# Substitutions in a nanobody designed against a DUF3343 domain

The surface covered by the nanobody consisted of a strand of the target, the loop that follows it, and the side of a neighbouring helix. It offered mostly nonpolar side chains, including proline and phenylalanine rings, with exposed backbone and a few charges among them. The target was a DUF3343 domain-containing protein from Oceanispirochaeta, possibly represented here by a single domain. All structures and effects on binding were computed rather than measured, and may be mistaken.

Target sequence: MHDFLFTFETTHQALKGEKYLKSLSYKVKLIPTPFEIFAECGFSLAVQLGEEGLEKVKNDKNWLHADCYLIIQESGGKKHYERV

Starting nanobody (VHH) sequence: EVQLVESGGGLVQAGGSLRLSCAASGFTVSRNNMTWYRQAPGKEREWVAAISSGGYTIYADSVKGRFTISRDNSKNTVYLQMNSLKPEDTAVYYCNVPIKRRSGEVYNYWGQGTQVTVSS

Computed backbone of the complex, before any changes:
Amino acid sequence: MHDFLFTFETTHQALKGEKYLKSLSYKVKLIPTPFEIFAECGFSLAVQLGEEGLEKVKNDKNWLHADCYLIIQESGGKKHYERV
Amino acid sequence: EVQLVESGGGLVQAGGSLRLSCAASGFTVSRNNMTWYRQAPGKEREWVAAISSGGYTIYADSVKGRFTISRDNSKNTVYLQMNSLKPEDTAVYYCNVPIKRRSGEVYNYWGQGTQVTVSS
């Protein structure tokens, strides 16, 4: 299980994405897009997924997102984002 | 020139309230995503509340129901109303705006911060 960040082009897409992921019982948080990342929408979804969960949702046509990043928690509480 | 100036911090007893202001110049608040962050000593800067360009608001779990972000477009200012303050809310509070440059790079602008101290 890892933490992933999905970015969006619009706020409506982000809100729809939150509903979609919650409907699949994933742990989802709507957050401001981290300042290290720019996306057209200022909101992003942080979600915990396993390998199968990621494969299932990343290309699913039931929602639309822009990019996906792996959230890497470093010591000291710092986070890094790696595009996947 | 983009500038953000925070104000309204101070010393307050637990359970009290403060209203922070972020006066913006060099860009239009209602056309940009604005976020309040805070940083306590020895900790990483963390977001607390954000307002999208379209006016949609979100809050960190630790402040939901206690803090309210808002904006006054005629004054080009973003506010953070902080109620039911707790000692753990003690931090320097910053406002932030990410702006996409013509080159495609995103540049984050920050204010100088305003200190909030909540005594028990």

Residues were numbered sequentially along each chain, not by an antibody scheme. In the starting model, CDR2 and framework residue W47 covered the target's L30, I31, P32 and F43, while CDR1 met its P32 and G42. CDR3 and framework residues Y37 and W110 lay along the target loop bearing F35, F38 and E40. Each mutant was built from, and compared with, the best design at that point, called the working design. All substitutions were in the nanobody.

## N33R and N108S

N33 in CDR1 rested against the target's G42, while N108 in CDR3 lay on the target's F35 and hydrogen-bonded to its backbone. Computed binding was essentially unchanged by the two substitutions, and neither was kept. The arginine reached the target's P32, G42 and F43 and bonded to the backbone of target residues T33 and G42, whereas the serine only grazed F35. A gain at one site may have offset a loss at the other.

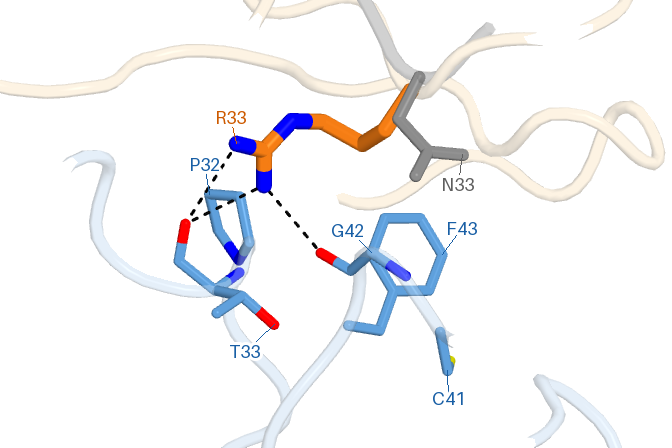
N33R beside target residues P32, T33, G42 and F43, with the old side chain in gray, the new one in orange and the target's residues in blue. The close-ups each come from a single predicted structure, whose polar contacts are dashed; only those that persist from model to model count as bonds in the text.

## T35W

The nanobody's T35, in CDR1, sat against the ring of target P32. Tryptophan here was predicted to weaken binding severely, and the mutant could not be placed reliably on the target. The space beside the proline probably had no room for an indole.

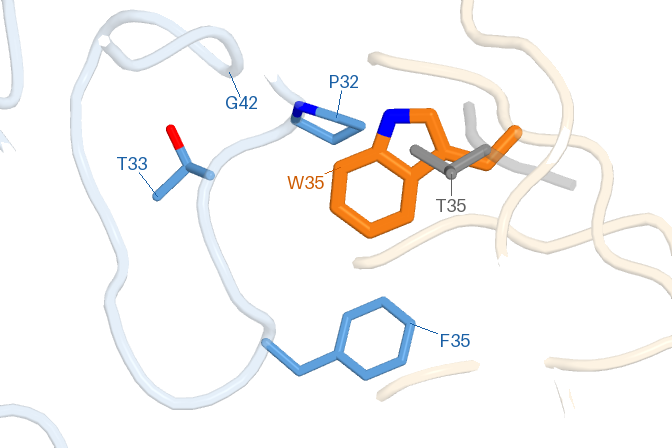
T35W with target residues P32, T33, F35 and G42.

## I58W

I58 in CDR2 touched a nonpolar patch formed by the target's L30, I31, P32 and F43. The tryptophan mutant was expected to be a far weaker binder and had no dependable binding mode. A broad, rigid ring system presumably could not follow a surface that the branched isoleucine fitted.

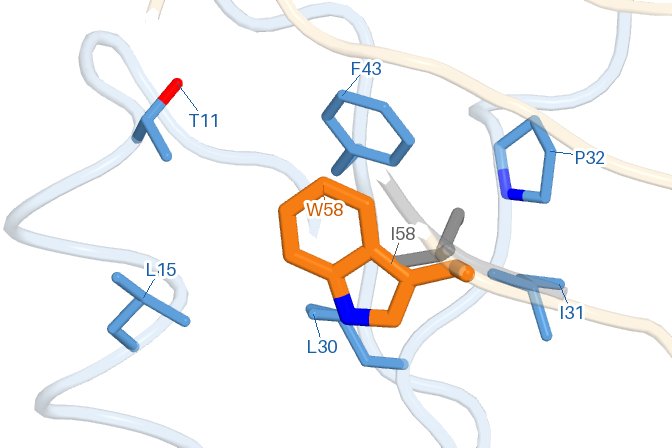
I58W with target residues L30, I31, P32 and F43.

## S52M

S52 in CDR2 lay against the target's F43. With methionine in its place, computed binding went down. The longer side chain touched both G42 and F43, but the nanobody's N33 lost its own contact with G42, suggesting that the methionine had crowded out a neighbour.

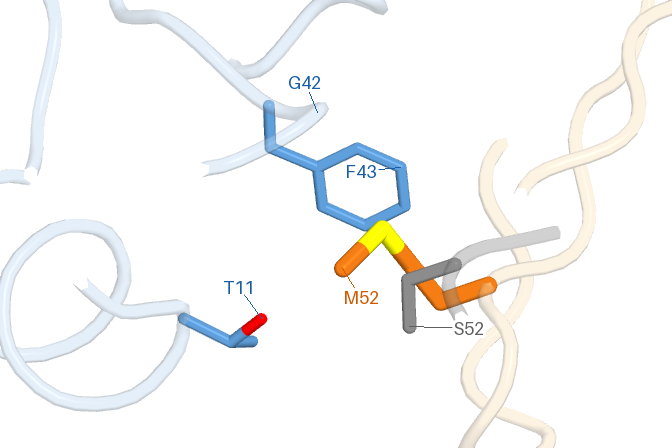
S52M near target residues T11, G42 and F43.

## P98W

P98 in CDR3 made no persistent contact with the target. Its replacement by tryptophan was predicted to stabilize the complex, and this mutant became the working design. W98 lay against the target's F35, I37 and F38 and hydrogen-bonded to the backbone of F35 and I37. The nanobody's Y37 also gained a bond to the F35 backbone, although N108 lost its hold on that residue. Unlike proline, tryptophan has backbone and ring NH groups to donate, as well as a broad nonpolar face, which probably suited a loop presenting both backbone and hydrophobic side chains.

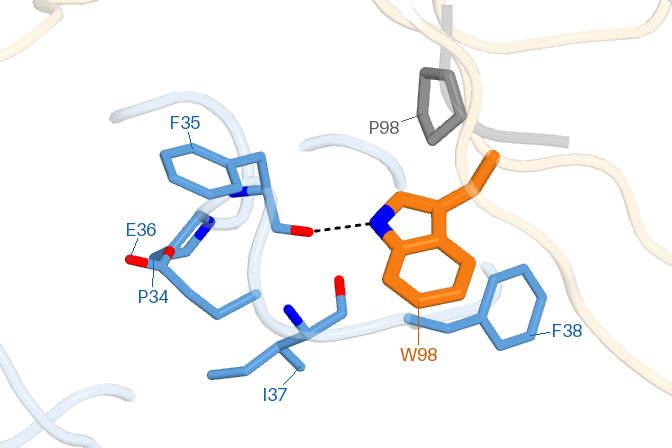
P98W along the target loop from P34 to F38.

## N33T and R102S

In the new working design, N33 touched the target's G42 and bonded to the backbone of its E40, while R102 in CDR3 had no lasting target contact. Computed binding fell steeply with this pair, which was set aside. The threonine met G42 and F43 without the E40 bond, and S102 remained free. Elsewhere, the nanobody's Y56 exchanged target T11 for L30, and the bonds from Y37 to the target's F35 and from W98 to its I37 disappeared. The interface seemed to have shifted, but neither substitution could be blamed individually.

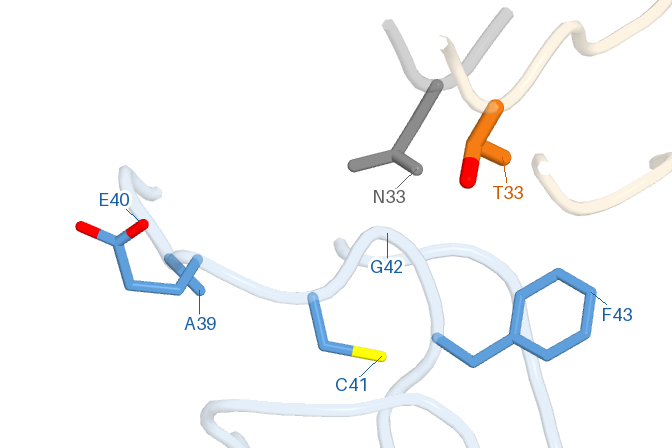
N33T with target residues E40, G42 and F43.

## N33T and S52N

N33T, again removing the asparagine that met the target's E40 and G42, was next combined with a substitution of S52, the neighbour of target F43. Together they were predicted to strengthen binding, and both entered the working design. The threonine touched G42, while N52 kept the F43 contact and added a hydrogen bond to the target's T11. An amide reaches a little farther than a serine hydroxyl, so this bond was a plausible source of the gain, although S52N was not tested alone.

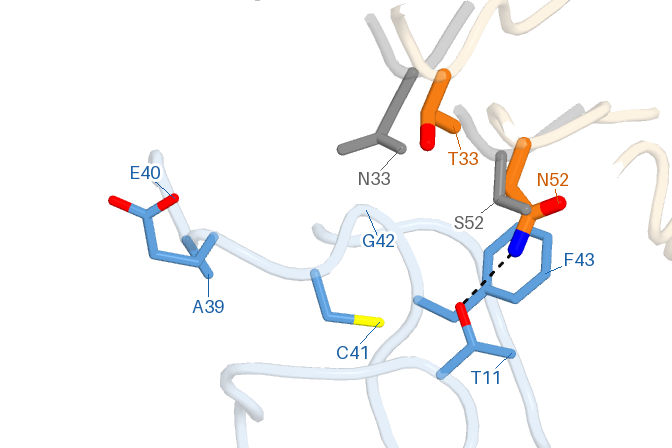
N33T and S52N among target residues T11, E40, G42 and F43.

## T33L

The nanobody's new T33 rested on target G42. Leucine at this position was predicted to destabilize the complex greatly and was not retained. It touched G42 and F43, but the bonds from the nanobody's Y37 and W98 to the backbone of the target loop were lost. Size alone was an unlikely cause, since arginine had been tolerated in an earlier background. The leucine's branched, nonpolar end may have altered how the nanobody sat.

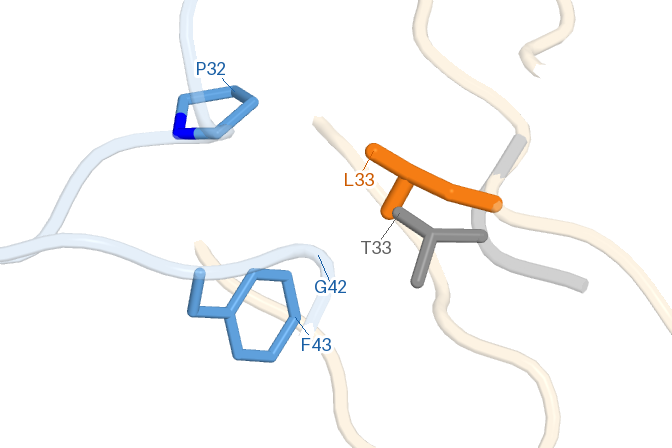
T33L with target residues P32, G42 and F43.

## N52S and W98F

N52 bonded to the target's T11 and touched F43, while W98 engaged the target loop at F35, I37 and F38. Restoring serine at 52 and placing phenylalanine at 98 gave what was expected to be a much weaker binder. S52 kept only the F43 contact, F98 merely brushed F35 and I37, and the nanobody's Y37 lost its backbone bond. Neither new side chain reproduced the hydrogen bonding of the old one, so both may have contributed.

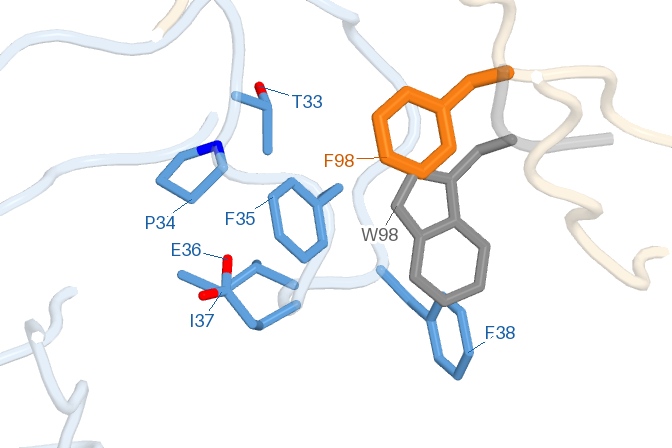
W98F beside target residues F35, I37 and F38.

## A50N and K100L

A50 in CDR2 touched the target's P32, and K100 in CDR3 lay along the target's F38 and formed a salt bridge with E40. Computed binding dropped sharply, and the mutant's position on the target was uncertain. Leucine could not have kept the salt bridge, and asparagine may have been too large or polar beside the proline, but the effects were not separated.

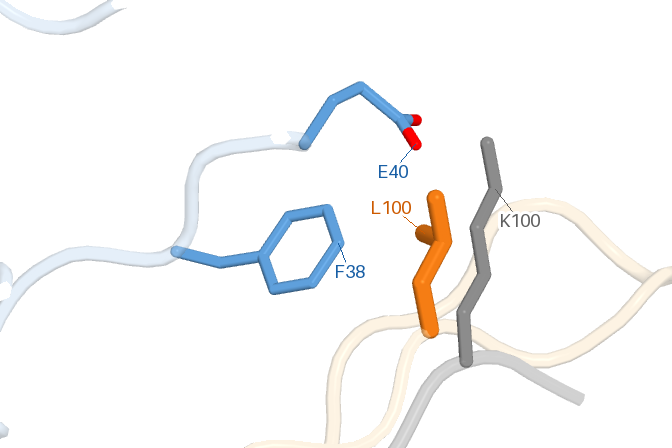
K100L near target residues F38 and E40, with the mutant superimposed on the working design's pose.

## T35N and N108V

The nanobody's T35 still met target P32, while N108 now only skimmed target F35. These substitutions were predicted to weaken binding drastically, leaving no trustworthy model of the complex. Since N108 was contributing little contact, the likelier cause was the exchange of a compact threonine for a more polar amide against P32, though the valine could not be excluded.

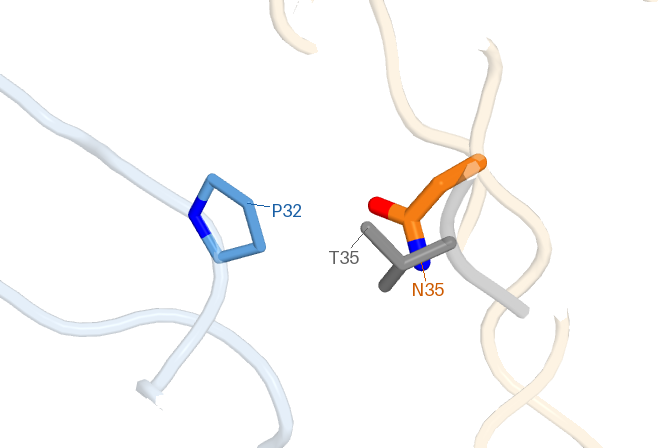
T35N next to target residue P32.

## A50S and N96S

A50 presented its methyl group to the target's P32, and N96 in CDR3 was at the fringe of the target's F35. The double serine mutant was expected to be a far weaker binder, with no well-defined placement. A hydroxyl against the proline ring may have lacked a partner, or N96 may have helped to shape CDR3. The slight original contacts did not account for so large a loss.

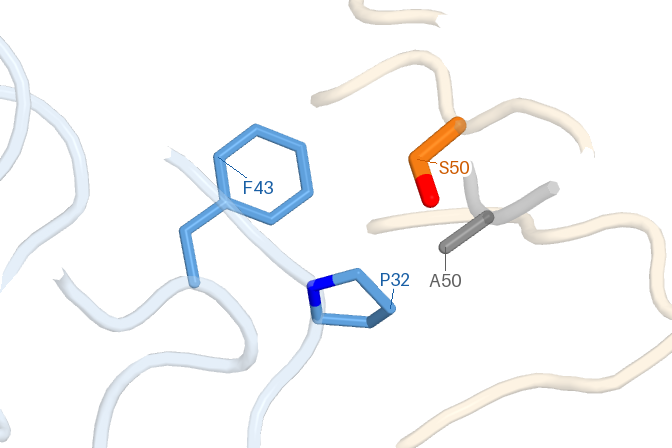
A50S with target residues P32 and F43.

## T33D and N96D

Aspartates replaced the nanobody's T33, which touched target G42, and N96, which lay just within reach of target F35. The pair was predicted to destabilize the complex severely, and no reliable arrangement emerged. Burying carboxylates against a largely nonpolar surface is costly, and the target's nearby E40 may have added repulsion.

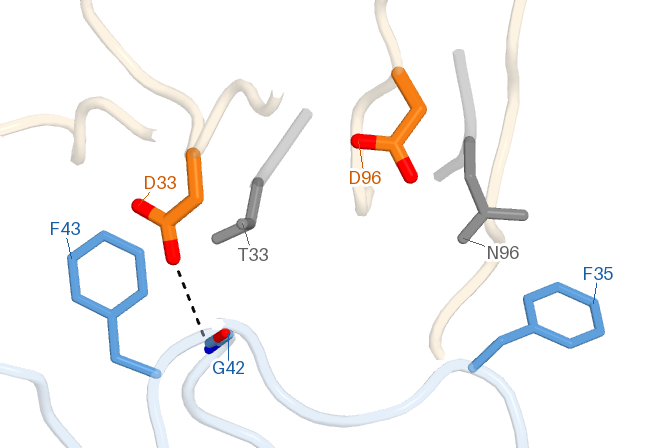
T33D and N96D with target residues F35, G42 and F43.

## Y56A and K100F

Y56 in CDR2 covered the target's L15 and F43, while K100 met its F38 and E40. With alanine and phenylalanine in these places, computed binding went far down and the binding mode became uncertain. The mutant gave up both a large packing side chain and the charge that paired with E40, and either loss could have been responsible.

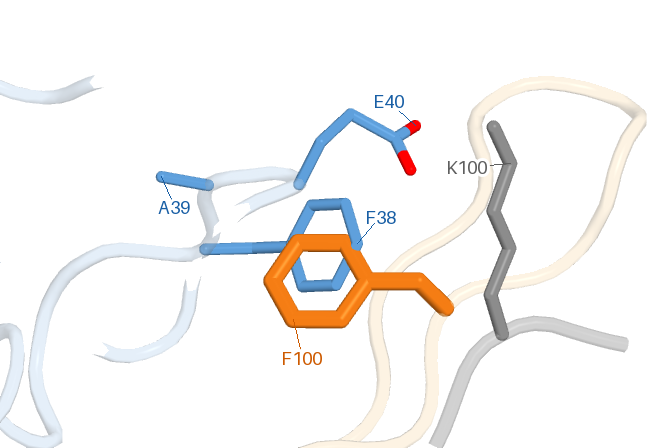
K100F near target residues F38, A39 and E40, with the mutant overlaid on the working design's pose.

## I58M and W98Y

This mutant altered I58, on the target patch of L30, I31, P32 and F43, together with W98, on the target loop at F35, I37 and F38. It was expected to be a much weaker binder and could not be positioned with confidence. Both substitutions preserved the general character of the side chain, which suggested that exact shape mattered at one site or both.

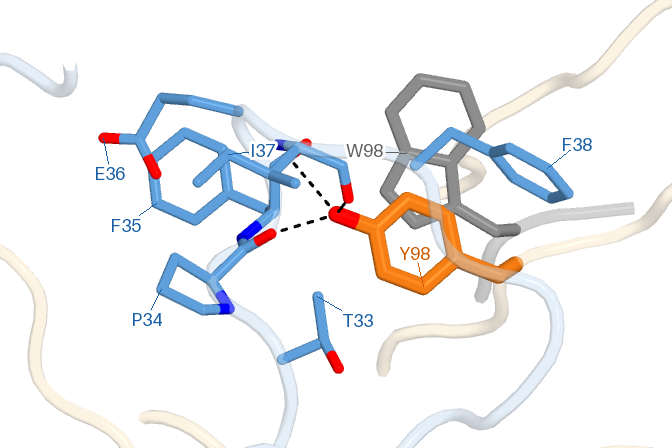
W98Y with the target loop from T33 to F38.

## W98Y

The same substitution was then made alone, removing the tryptophan that bonded to the backbone of target F35 and I37. It too was predicted to weaken binding greatly, so I58M was not needed for a large loss. Y98 touched the target's P34, F35, I37 and F38, but its backbone bonds went to F35 and E36, and the nanobody's Y37 lost its bond to F35. The tyrosine apparently engaged the loop in a less favourable geometry despite its extensive contact.

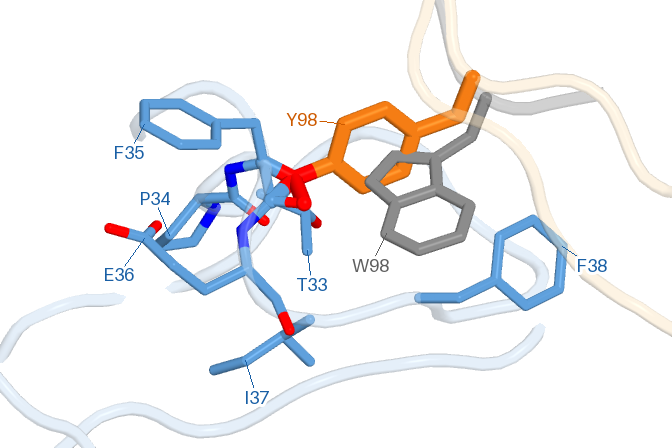
W98Y beside target residues P34, F35, E36, I37 and F38.

## W98N

Asparagine next replaced W98, removing the ring that lay on the target's F35, I37 and F38. Computed binding went down, though less steeply than with tyrosine. N98 kept the backbone bonds to F35 and I37 but rested only against F35. The nanobody's N108 returned to F35, while Y37 lost its bond there. Hydrogen bonding from position 98 thus seemed insufficient without the indole's nonpolar surface.

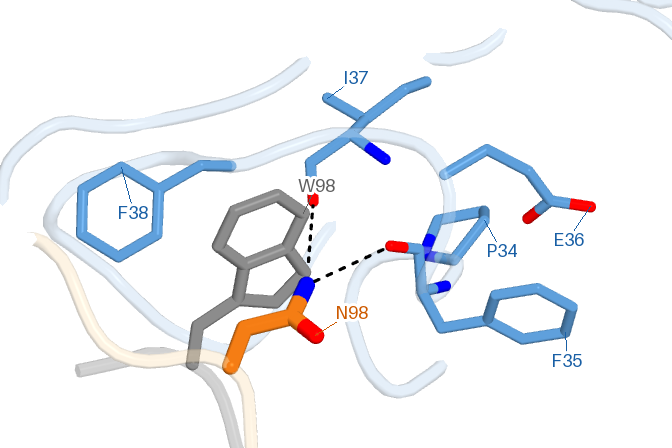
W98N near target residues F35, I37 and F38.

## Y56F and W98A

Y56F removed the hydroxyl from the ring covering the target's L15 and F43, and W98A removed the indole from the target loop. The combination was predicted to destabilize the complex, and the working design stood. F56 touched the target's T11, L15 and F43, whereas A98 scarcely reached F38. The nanobody's Y37 again lost its bond, but N108 regained both its contact and its backbone bond with F35. This compensation may explain why the small residues at 98 cost less than tyrosine had.

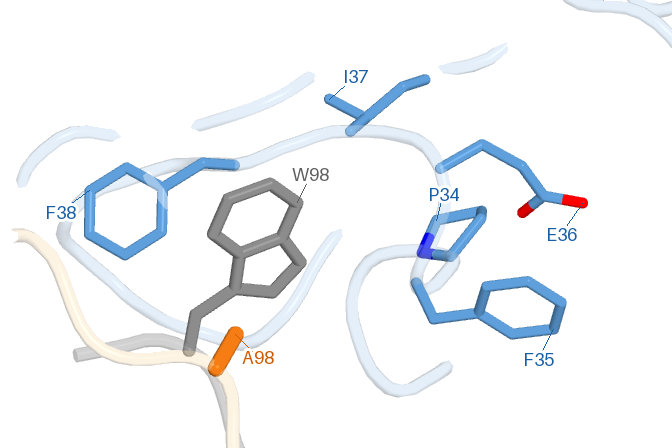
W98A with target residues F35, I37 and F38.

## Y56M and R102S

Methionine replaced Y56, against the target's L15 and F43, and serine replaced R102, which had no stable target contact. This mutant was expected to be a stronger binder and became the working design. M56 kept the contacts with L15 and F43, and S102 stayed clear of the target. The flexible methionine may have fitted this nonpolar patch more closely, but the contacts did not explain the gain or assign it to either substitution. Both N33T and R102S were now present, so their earlier poor result as a pair appeared to depend on the surrounding sequence.

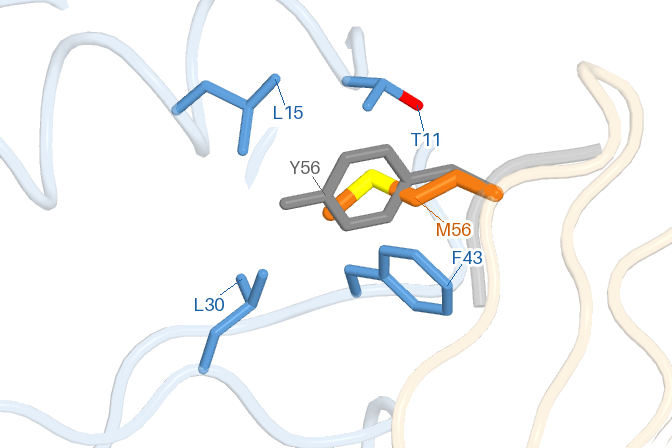
Y56M with target residues T11, L15, L30 and F43.

## The resulting design

The best design carried N33T, S52N, Y56M, P98W and R102S. It was predicted to bind far more strongly than the starting nanobody, and its interface was modelled with confidence.

Final sequence: EVQLVESGGGLVQAGGSLRLSCAASGFTVSRNTMTWYRQAPGKEREWVAAINSGGMTIYADSVKGRFTISRDNSKNTVYLQMNSLKPEDTAVYYCNVWIKRSSGEVYNYWGQGTQVTVSS

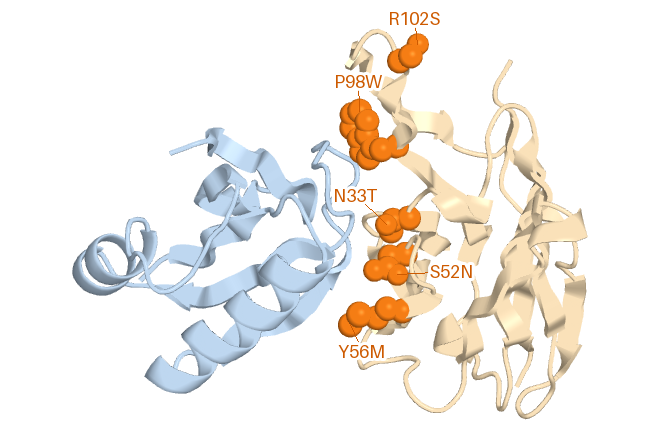
The final complex, with the target in pale blue, the nanobody in pale orange and the side chains that differ from the start as orange spheres.

## What the target asked of a binder

At the target's F35–F38 loop, the predictions favoured tryptophan at nanobody position 98, the only residue whose benefit was shown by a single substitution. It combined nonpolar contact with backbone hydrogen bonds, and no replacement tried matched it. Nanobody residues Y37 and W110 flanked target F35, V106 met F38, and K100 paired with E40. The lysine appeared worth keeping, although it was only ever replaced alongside another residue.

Around the target's P32, the predictions favoured the close fit of the nanobody's T35, A50 and I58, with W47 alongside. Near target G42 and F43, the preferred combination was threonine at 33, an asparagine at 52 able to bond to target T11, and methionine at 56 reaching target L15.

The single substitutions argued against tryptophan at 35 or 58, leucine at 33, methionine at 52 and tyrosine or asparagine at 98. The paired ones argued, less directly, against more polar residues beside P32 and aspartates at 33 and 96. Across the series, added contact was not enough: it tended to accompany stronger predicted binding only when the hydrogen bonds to the target loop were in place.